Designing a minibinder against Immunity protein 50

The binder covers a surface of Immunity protein 50 made mostly of strands and loops, where acidic side chains lie among aromatic and aliphatic ones. The binder has 69 residues and meets this surface with two helices joined by a loop. All structures and binding effects here are computed rather than measured, and may be mistaken.

Target sequence: MISHAELVESIFGYWPEFSDGRIEFFSFEQPGIVCLRIFYIDSNIQKAAAVSLRFTGVIDIDLSEVLSENVIDVLSVSSTSPAIVTIEGCYGLCGTFKCTSAEVTSVVPNNSFKADGYAAA

Starting binder: NESKEQLKKDKEELLEWRKEYREARHEFFRALEENNGELSESMRKMFSEKFKELRQRRREIARRIKENQ

Predicted complex (target, then binder):
């Protein structure tokens, strides 16, 4: 259950798995806050947005393979309590952690489809 | 022994897949930049099919690696 998921759904018409999405920001703050920002493009409907997620009550972090560029194949949040967040990577950051709360904190549409960092990669 | 050799081959295949995937990503974003984010329908279909195939291949390779561990 992700709070404020409608903010993302209003852009894309669905809740995405964030495939091919670039992780633009990742942070962990004790005692258990994970923040993640993903730049996601659905070129079939010509929509793109930077989506920020905040996870609280985070435990059992098992994340690895951080690279200079990190691209998602699937991001999923289980319906269990605590929820299990799974990141399957195309390459880069991947793994799992558990959380008690997940929410969308920001959605910034990108109508120009110009993602920072791709020209530098 | 044969298991170890197959695991090594699958991991090498994943590395080759990543090279192909990175090239496809660069091509996609170059096309977006050259077209100010407004790809033609035929280009959108072409990239959609390419990334769909790449995703399916990565998932198959990853599954084989998991089965051999």
């Amino acid at each position: 259950m992700i709070s404020h998921a409608e903010l993302v759904e209003s852009i894309f018409g669905y809740w995405p798995e964030f495939s091919d999405g670039r992780i633009e920001f990742f942070s962990f703050e004790q005692p258990g806050i994970v923040c993640l920002r993903i730049f996601y493009i659905d070129s079939n409907i010509q929509k793109a947005a930077a989506v920020s997620l905040r996870f609280t009550g985070v435990i059992d972090i098992d994340l690895s393979e951080v690279l200079s560029e990190n691209v998602i194949d699937v991001l999923s949040v289980s319906s269990t309590s605590p929820a299990i967040v799974t990141i399957e990577g195309c390459y880069g950051l991947c793994g799992t952690f558990k959380c008690t709360s997940a929410e969308v904190t920001s959605v910034v549409p990108n109508n120009s489809f110009k993602a920072d960092g791709y020209a530098a990669a | 022994n044969e298991s170890k050799e197959q695991l090594k081959k699958d991991k090498e295949e994943l590395l080759e897949w990543r090279k192909e995937y990175r090239e496809a990503r660069h091509e996609f974003f170059r096309a977006l930049e050259e077209n100010n984010g407004e790809l033609s329908e035929s280009m959108r279909k072409m990239f959609s099919e390419k990334f769909k195939e790449l995703r399916q291949r990565r998932r198959e390779i990853a599954r084989r690696i998991k089965e051999n561990q």

On binder helix 1, W17, R18, Y21, R22 and R25 gather around target V71, C90 and Y91, while F28, F29 and L32 cover target I41, F113 and Y118. On helix 2, R55, R58 and R59 face the target's acidic D20, D73 and E88. Each design is made from, and compared with, the best so far, called the incumbent.

The first design, Y21H with R22P, is predicted to bind far worse. In the incumbent, Y21 hydrogen-bonds to target D20 and rests against target V71, C90 and Y91, while binder R22 also leans on Y91. The variant has no reliable placement. Proline probably disrupts helix 1, though the smaller histidine ring may also matter.

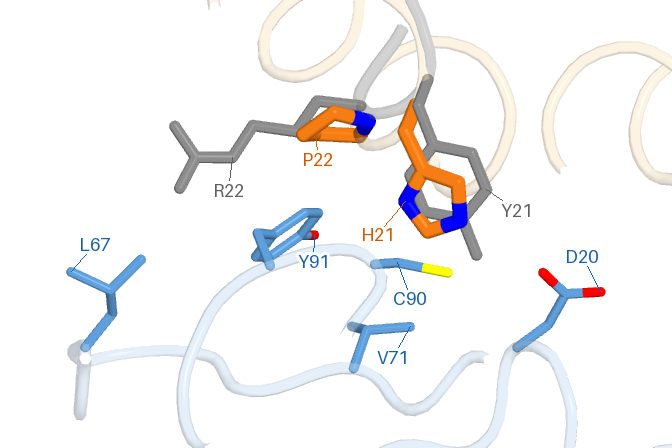
Y21H and R22P on the incumbent's pose near target D20, V71, C90 and Y91, with old side chains gray, new ones orange and target residues blue. Throughout, dashed lines are the polar contacts of just the one model drawn; some don't hold up in repeat predictions, and the text doesn't count them.

S3N with N36G leaves predicted binding about the same. Neither position, early in helix 1 and in the loop respectively, keeps a lasting contact with the target before or after. The starting binder remains the incumbent.

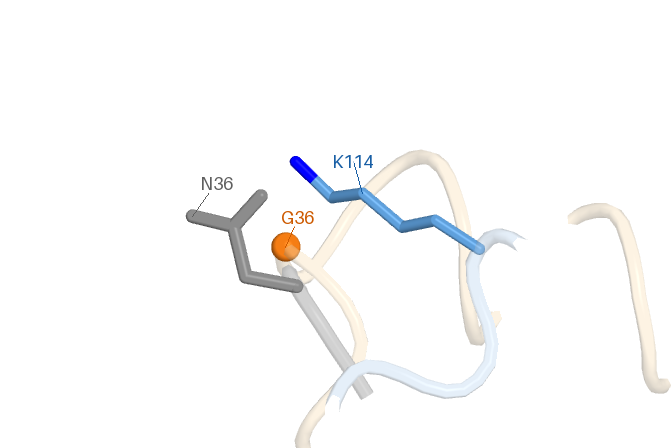
N36G near target K114.

Pairing R25Y with N36G brings a large predicted loss. Binder R25 hydrogen-bonds to the backbone of target D20 and lies against target V71 and Y118. Tyrosine touches D20 and V71 but gives up the bond and the Y118 contact. Since N36G was just tolerated, R25Y is the likelier cause in this setting.

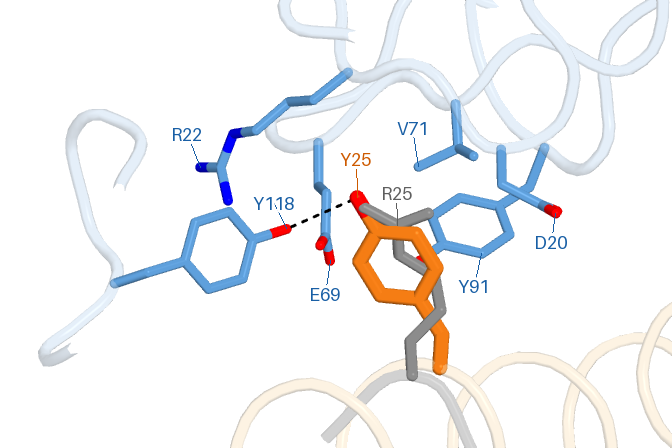
R25Y among target D20, V71, Y91 and Y118.

Y21L with F51L is predicted to weaken binding greatly. Both original rings meet target D20, Y21 through a hydrogen bond and F51 through packing from helix 2. Leucine offers neither a flat ring nor a hydroxyl, but with no dependable pose the two effects cannot be separated.

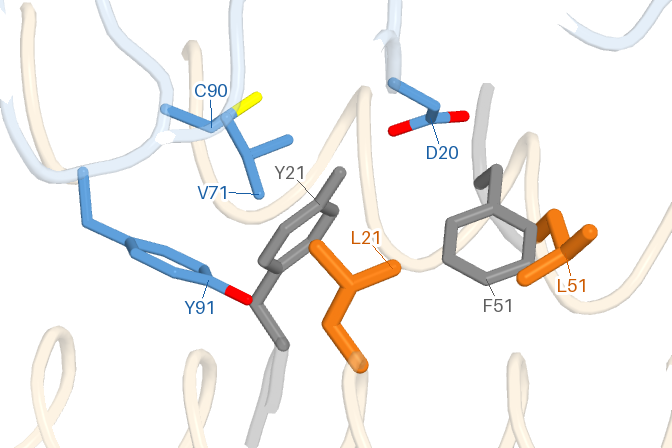
Y21L and F51L beside target D20, V71, C90 and Y91.

F29I with F51L is predicted to bind better, and both replacements enter the incumbent. Binder F29 covers target I41 and Y118, whereas I29 only grazes I41 here, and L51 keeps the contact with target D20. Elsewhere, binder L32 reaches target I41, and R55 adds packing against target D20 and a salt bridge to target D73. Smaller side chains may let the helices settle better, although neither can take sole credit. The result also casts suspicion on Y21L in the previous design.

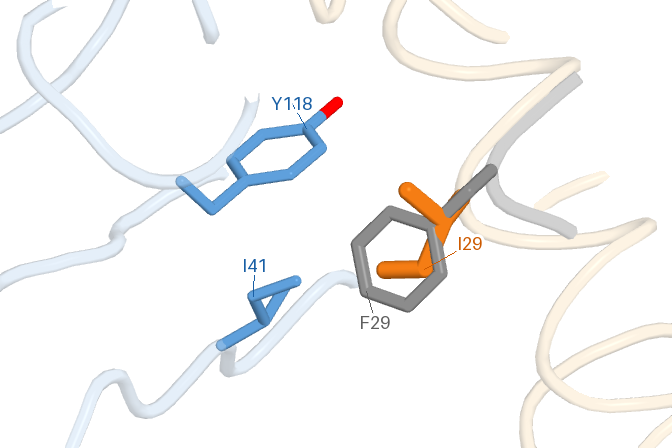
F29I beside target I41 and Y118.

W17I with E33M gives a predicted gain and becomes the incumbent. On helix 1, isoleucine loses the tryptophan's contact with target C90, and methionine brushes target F113 much as glutamate did. These contacts do not explain the improvement.

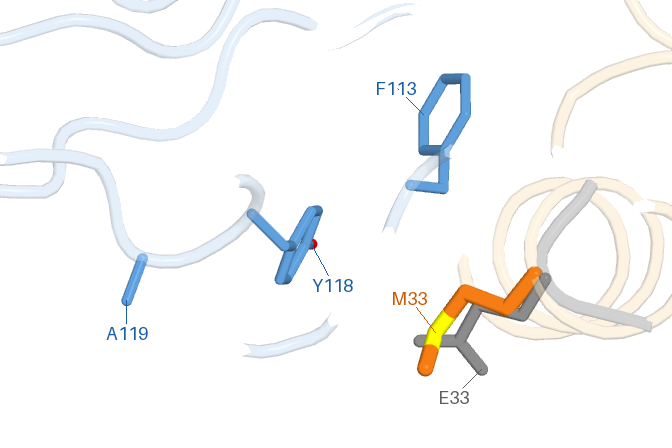
E33M near target F113, Y118 and A119.

G37E with R58E is predicted to bind far worse. Binder G37, in the loop, only skims the target, but R58 on helix 2 forms a salt bridge with target D73, hydrogen-bonds to the backbone of target G89 and rests on target C90. The variant cannot be placed reliably. A glutamate at 58 would face acidic side chains, so repulsion is a plausible cause, though the loop replacement may contribute.

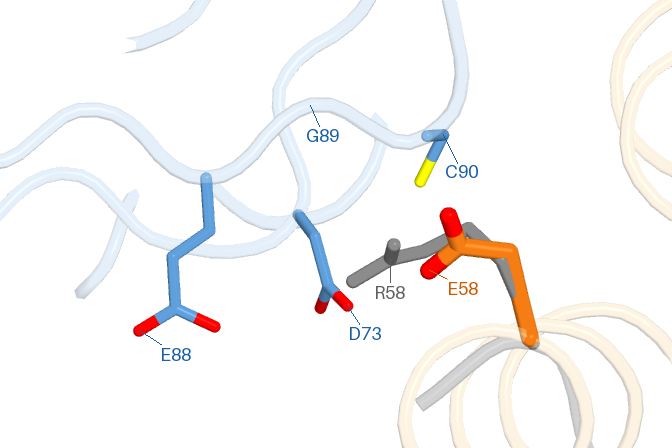
R58E on the incumbent's pose near target D73, E88, G89 and C90.

R22K with M33E makes little difference to predicted binding, so neither is kept. Lysine, long and positive like arginine, still lies against target Y91. Binder E33 skims target F113 and Y118, and R58 gains a salt bridge to target E88. That position 33 can revert hints that W17I mattered more than E33M in their shared gain.

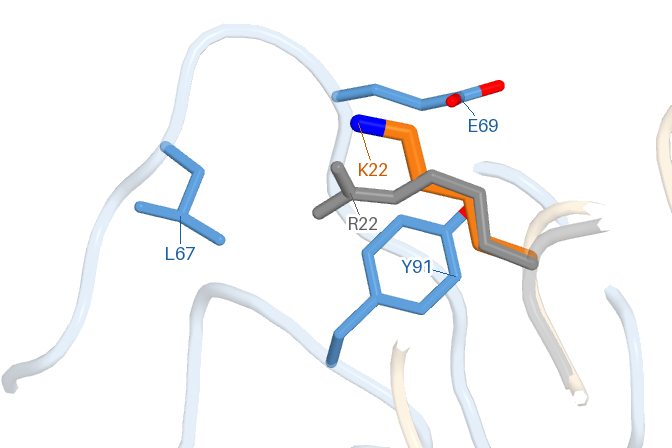
R22K near target L67, E69 and Y91.

With R22K and R25Y, predicted binding is essentially unchanged, and the incumbent stays. Binder K22 keeps target Y91. Y25 keeps target V71 but loses the arginine's backbone hydrogen bond to target D20 and its salt bridge, in this incumbent, to target E69. Binder R58 again picks up target E88, perhaps compensating. The earlier loss with R25Y therefore seems to depend on the surrounding sequence.

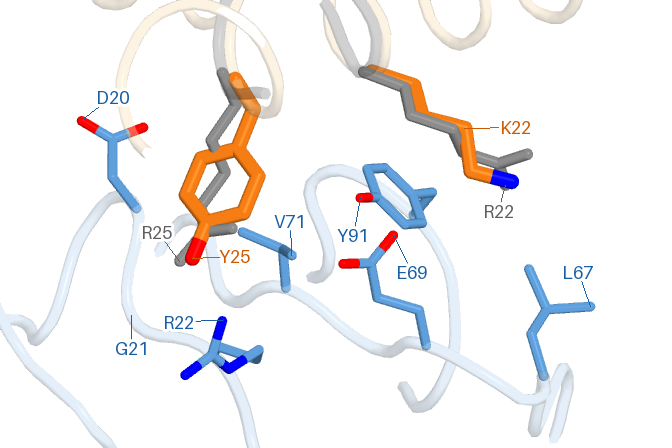
R25Y and R22K near target D20, E69, V71 and Y91.

E38A with R59A produces a large predicted loss. Loop position 38 just brushes target Q46 with either side chain. On helix 2, however, alanine cannot reach target D73, with which R59 forms a salt bridge, and binder R44 also loses its packing against target Q46. The missing charge pair is the likelier explanation, even though binder R55 and R58 pair with the same aspartate.

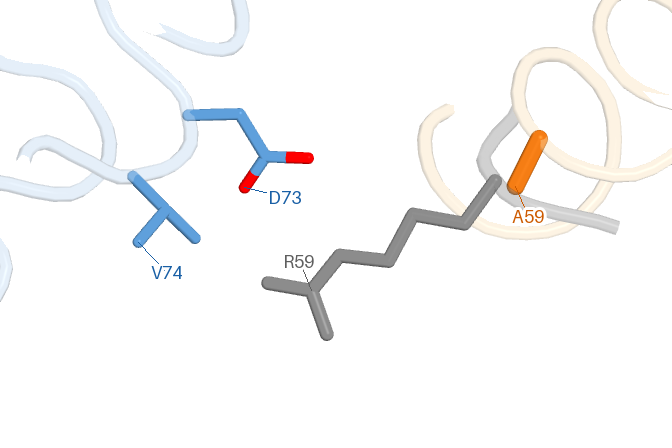
R59A near target D73 and V74.

Y21F with R25H is predicted to bind about as well as the incumbent and is not carried forward. Phenylalanine keeps a ring against target C90 and Y91 but loses target V71 and, lacking a hydroxyl, the hydrogen bond to target D20. One helical turn away, H25 gives up the salt bridge to target E69 but hydrogen-bonds to target D20 and Y91 and packs broadly around them. The histidine may supply what position 21 gives up. Elsewhere, binder R22 and R58 gain contacts while R44 and L51 lose some.

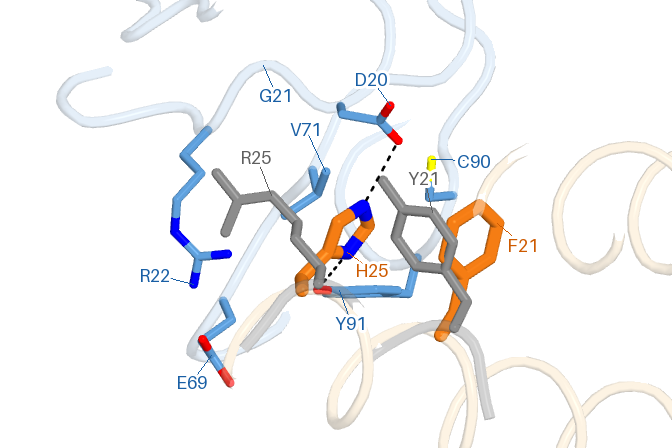
R25H and Y21F among target D20, E69, V71, C90 and Y91.

K45R with R55P is predicted to weaken binding sharply. Both sit on helix 2, where K45 only grazes target N44, while R55 forms salt bridges with target D20 and D73 and also lies against target S19 and C90. No trustworthy pose emerges. Proline removes the charge and lacks the backbone hydrogen that a helix needs, so it probably does more harm than the conservative swap at 45.

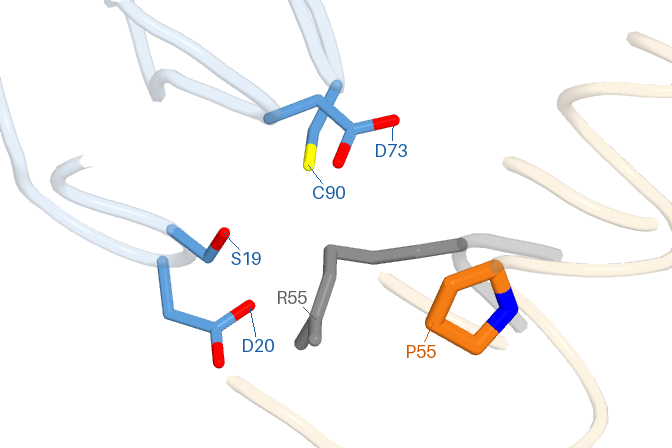
R55P on the incumbent's pose near target S19, D20, D73 and C90.

For R18H with H26Y, the prediction is much worse binding. In the incumbent, these helix 1 residues hold two glutamates of a target loop: R18 forms a salt bridge with E65, and H26 hydrogen-bonds to E69. Histidine at 18 is shorter and mostly uncharged, and tyrosine at 26 may not fit the same bond. The variant's placement is uncertain, and either replacement could be responsible.

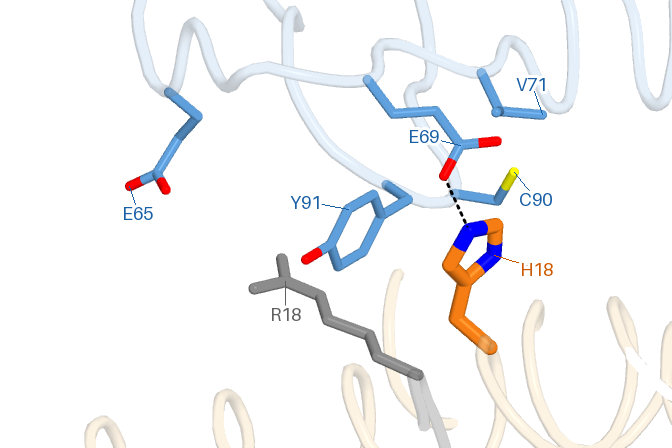
R18H near target E65, E69, C90 and Y91.

G37E with S48Q leaves predicted binding roughly level, so the incumbent stands. Both original residues touch the target only lightly. In a shifted pose, E37 lies against target K114 and A115, close to the like charge of target D116, and Q48 on helix 2 hydrogen-bonds to target S43. Binder R25 gains contacts, including a salt bridge to target D20, while Y21, F28 and L32 each lose one, so the changes may cancel. Tolerance of G37E here points to R58E as the trouble in their earlier pairing.

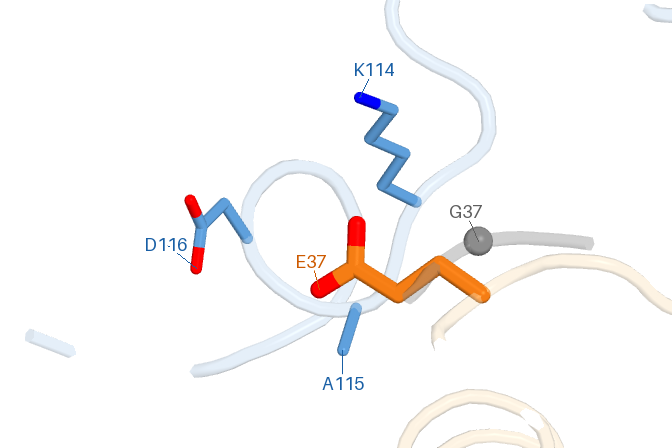
G37E near target K114, A115 and D116, with the incumbent laid onto the new pose.

Y21R with R59I brings a large predicted loss, with no dependable pose. Arginine removes the ring that rests on target V71, C90 and Y91, and isoleucine cannot form the salt bridge to target D73. Both positions have figured in earlier losses, and both replacements may contribute.

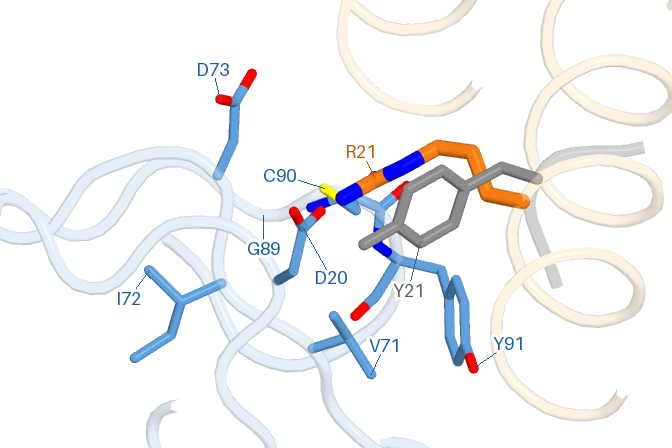
Y21R on the incumbent's pose near target D20, V71, D73, C90 and Y91.

I29V with N36L is predicted to bind far worse. In this incumbent I29 lies against target Y118, and the shorter valine does too, while loop position 36 only skims the target before and after. Farther off, binder Y21 loses target V71, R44 loses target Q46 and L51 loses target D20, although R25 gains packing and a salt bridge with D20. A subtle reseating may be involved, but the local contacts do not explain so large a loss.

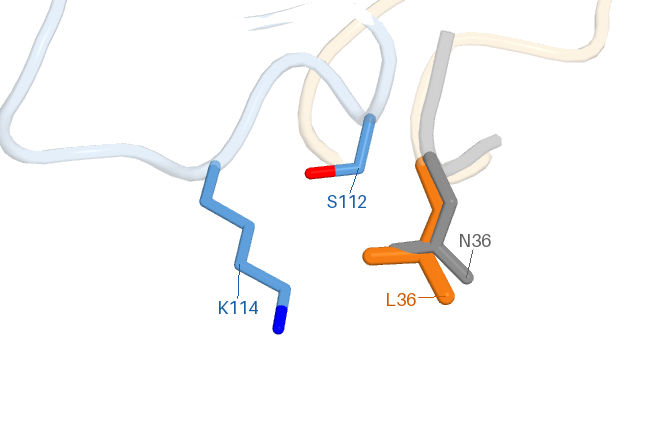
N36L near target S112 and K114.

R22S with R58Q is predicted to weaken binding greatly. Serine still touches target Y91, but glutamine only brushes target D73 and G89, losing the arginine's salt bridge, backbone hydrogen bond and packing against target C90. A new bond from binder R18 to the backbone of C90 apparently does not make up for this. Together with R58E, the result suggests that position 58 needs its positive charge, though neither design isolates it.

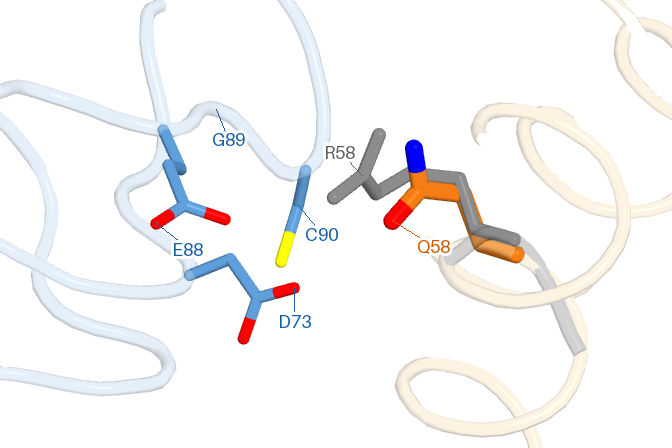
R58Q near target D73, E88, G89 and C90.

R18K with L32A has little net effect on predicted binding, and neither is kept. Lysine preserves the salt bridge to target E65 and adds contact with target C90, which fits the idea that charge is what counts at 18. Alanine, late in helix 1, trades target I41 and F113 for A115. Binder R25 exchanges target E69 for Y91 and Y118, while F28 and R44 loosen their hold on target S43.

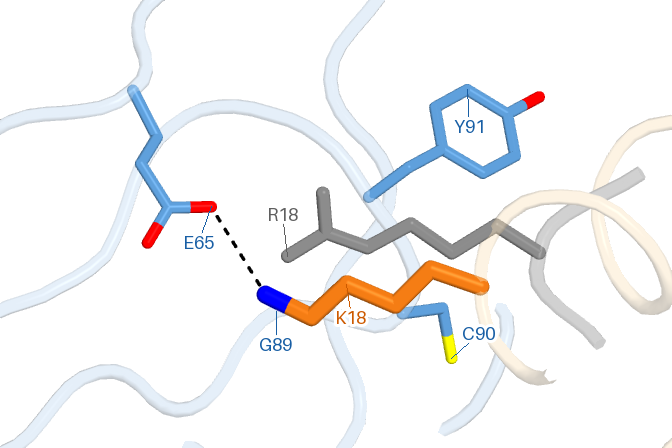
R18K near target E65, G89, C90 and Y91.

The best design overall is the sixth, carrying W17I, F29I, E33M and F51L. It is predicted to bind far better than the starting binder, and its interface is modelled with confidence.

Final binder: NESKEQLKKDKEELLEIRKEYREARHEFIRALMENNGELSESMRKMFSEKLKELRQRRREIARRIKENQ

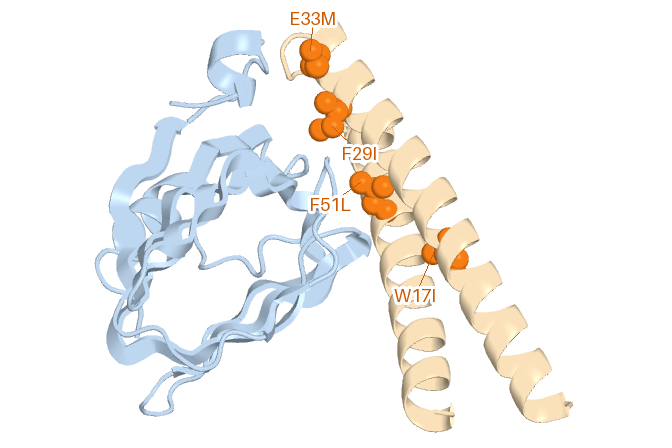
The final complex, with the target pale blue, the binder pale orange and the side chains of W17I, F29I, E33M and F51L as orange spheres.

The predictions favor a binder that answers this target's acidic side chains with positive charge. On helix 2, R55, R58 and R59 converge on target D73, with R55 also reaching target D20, and every design that replaces one of them suffers a large predicted loss. On helix 1, position 18 suits arginine or lysine opposite target E65. Position 21 suits a six-membered aromatic ring against target C90 and Y91, either tyrosine or, alongside H25, phenylalanine. Position 22 accepts lysine, and position 25 can take a polar ring in some settings.

Around this core, the predictions favor medium-sized aliphatic side chains, with isoleucine at 17 and 29 and leucine at 51, though each arrived as part of a pair. They argue against proline within either helix, against neutral or acidic residues facing target D73, and against giving up the ring at binder position 21.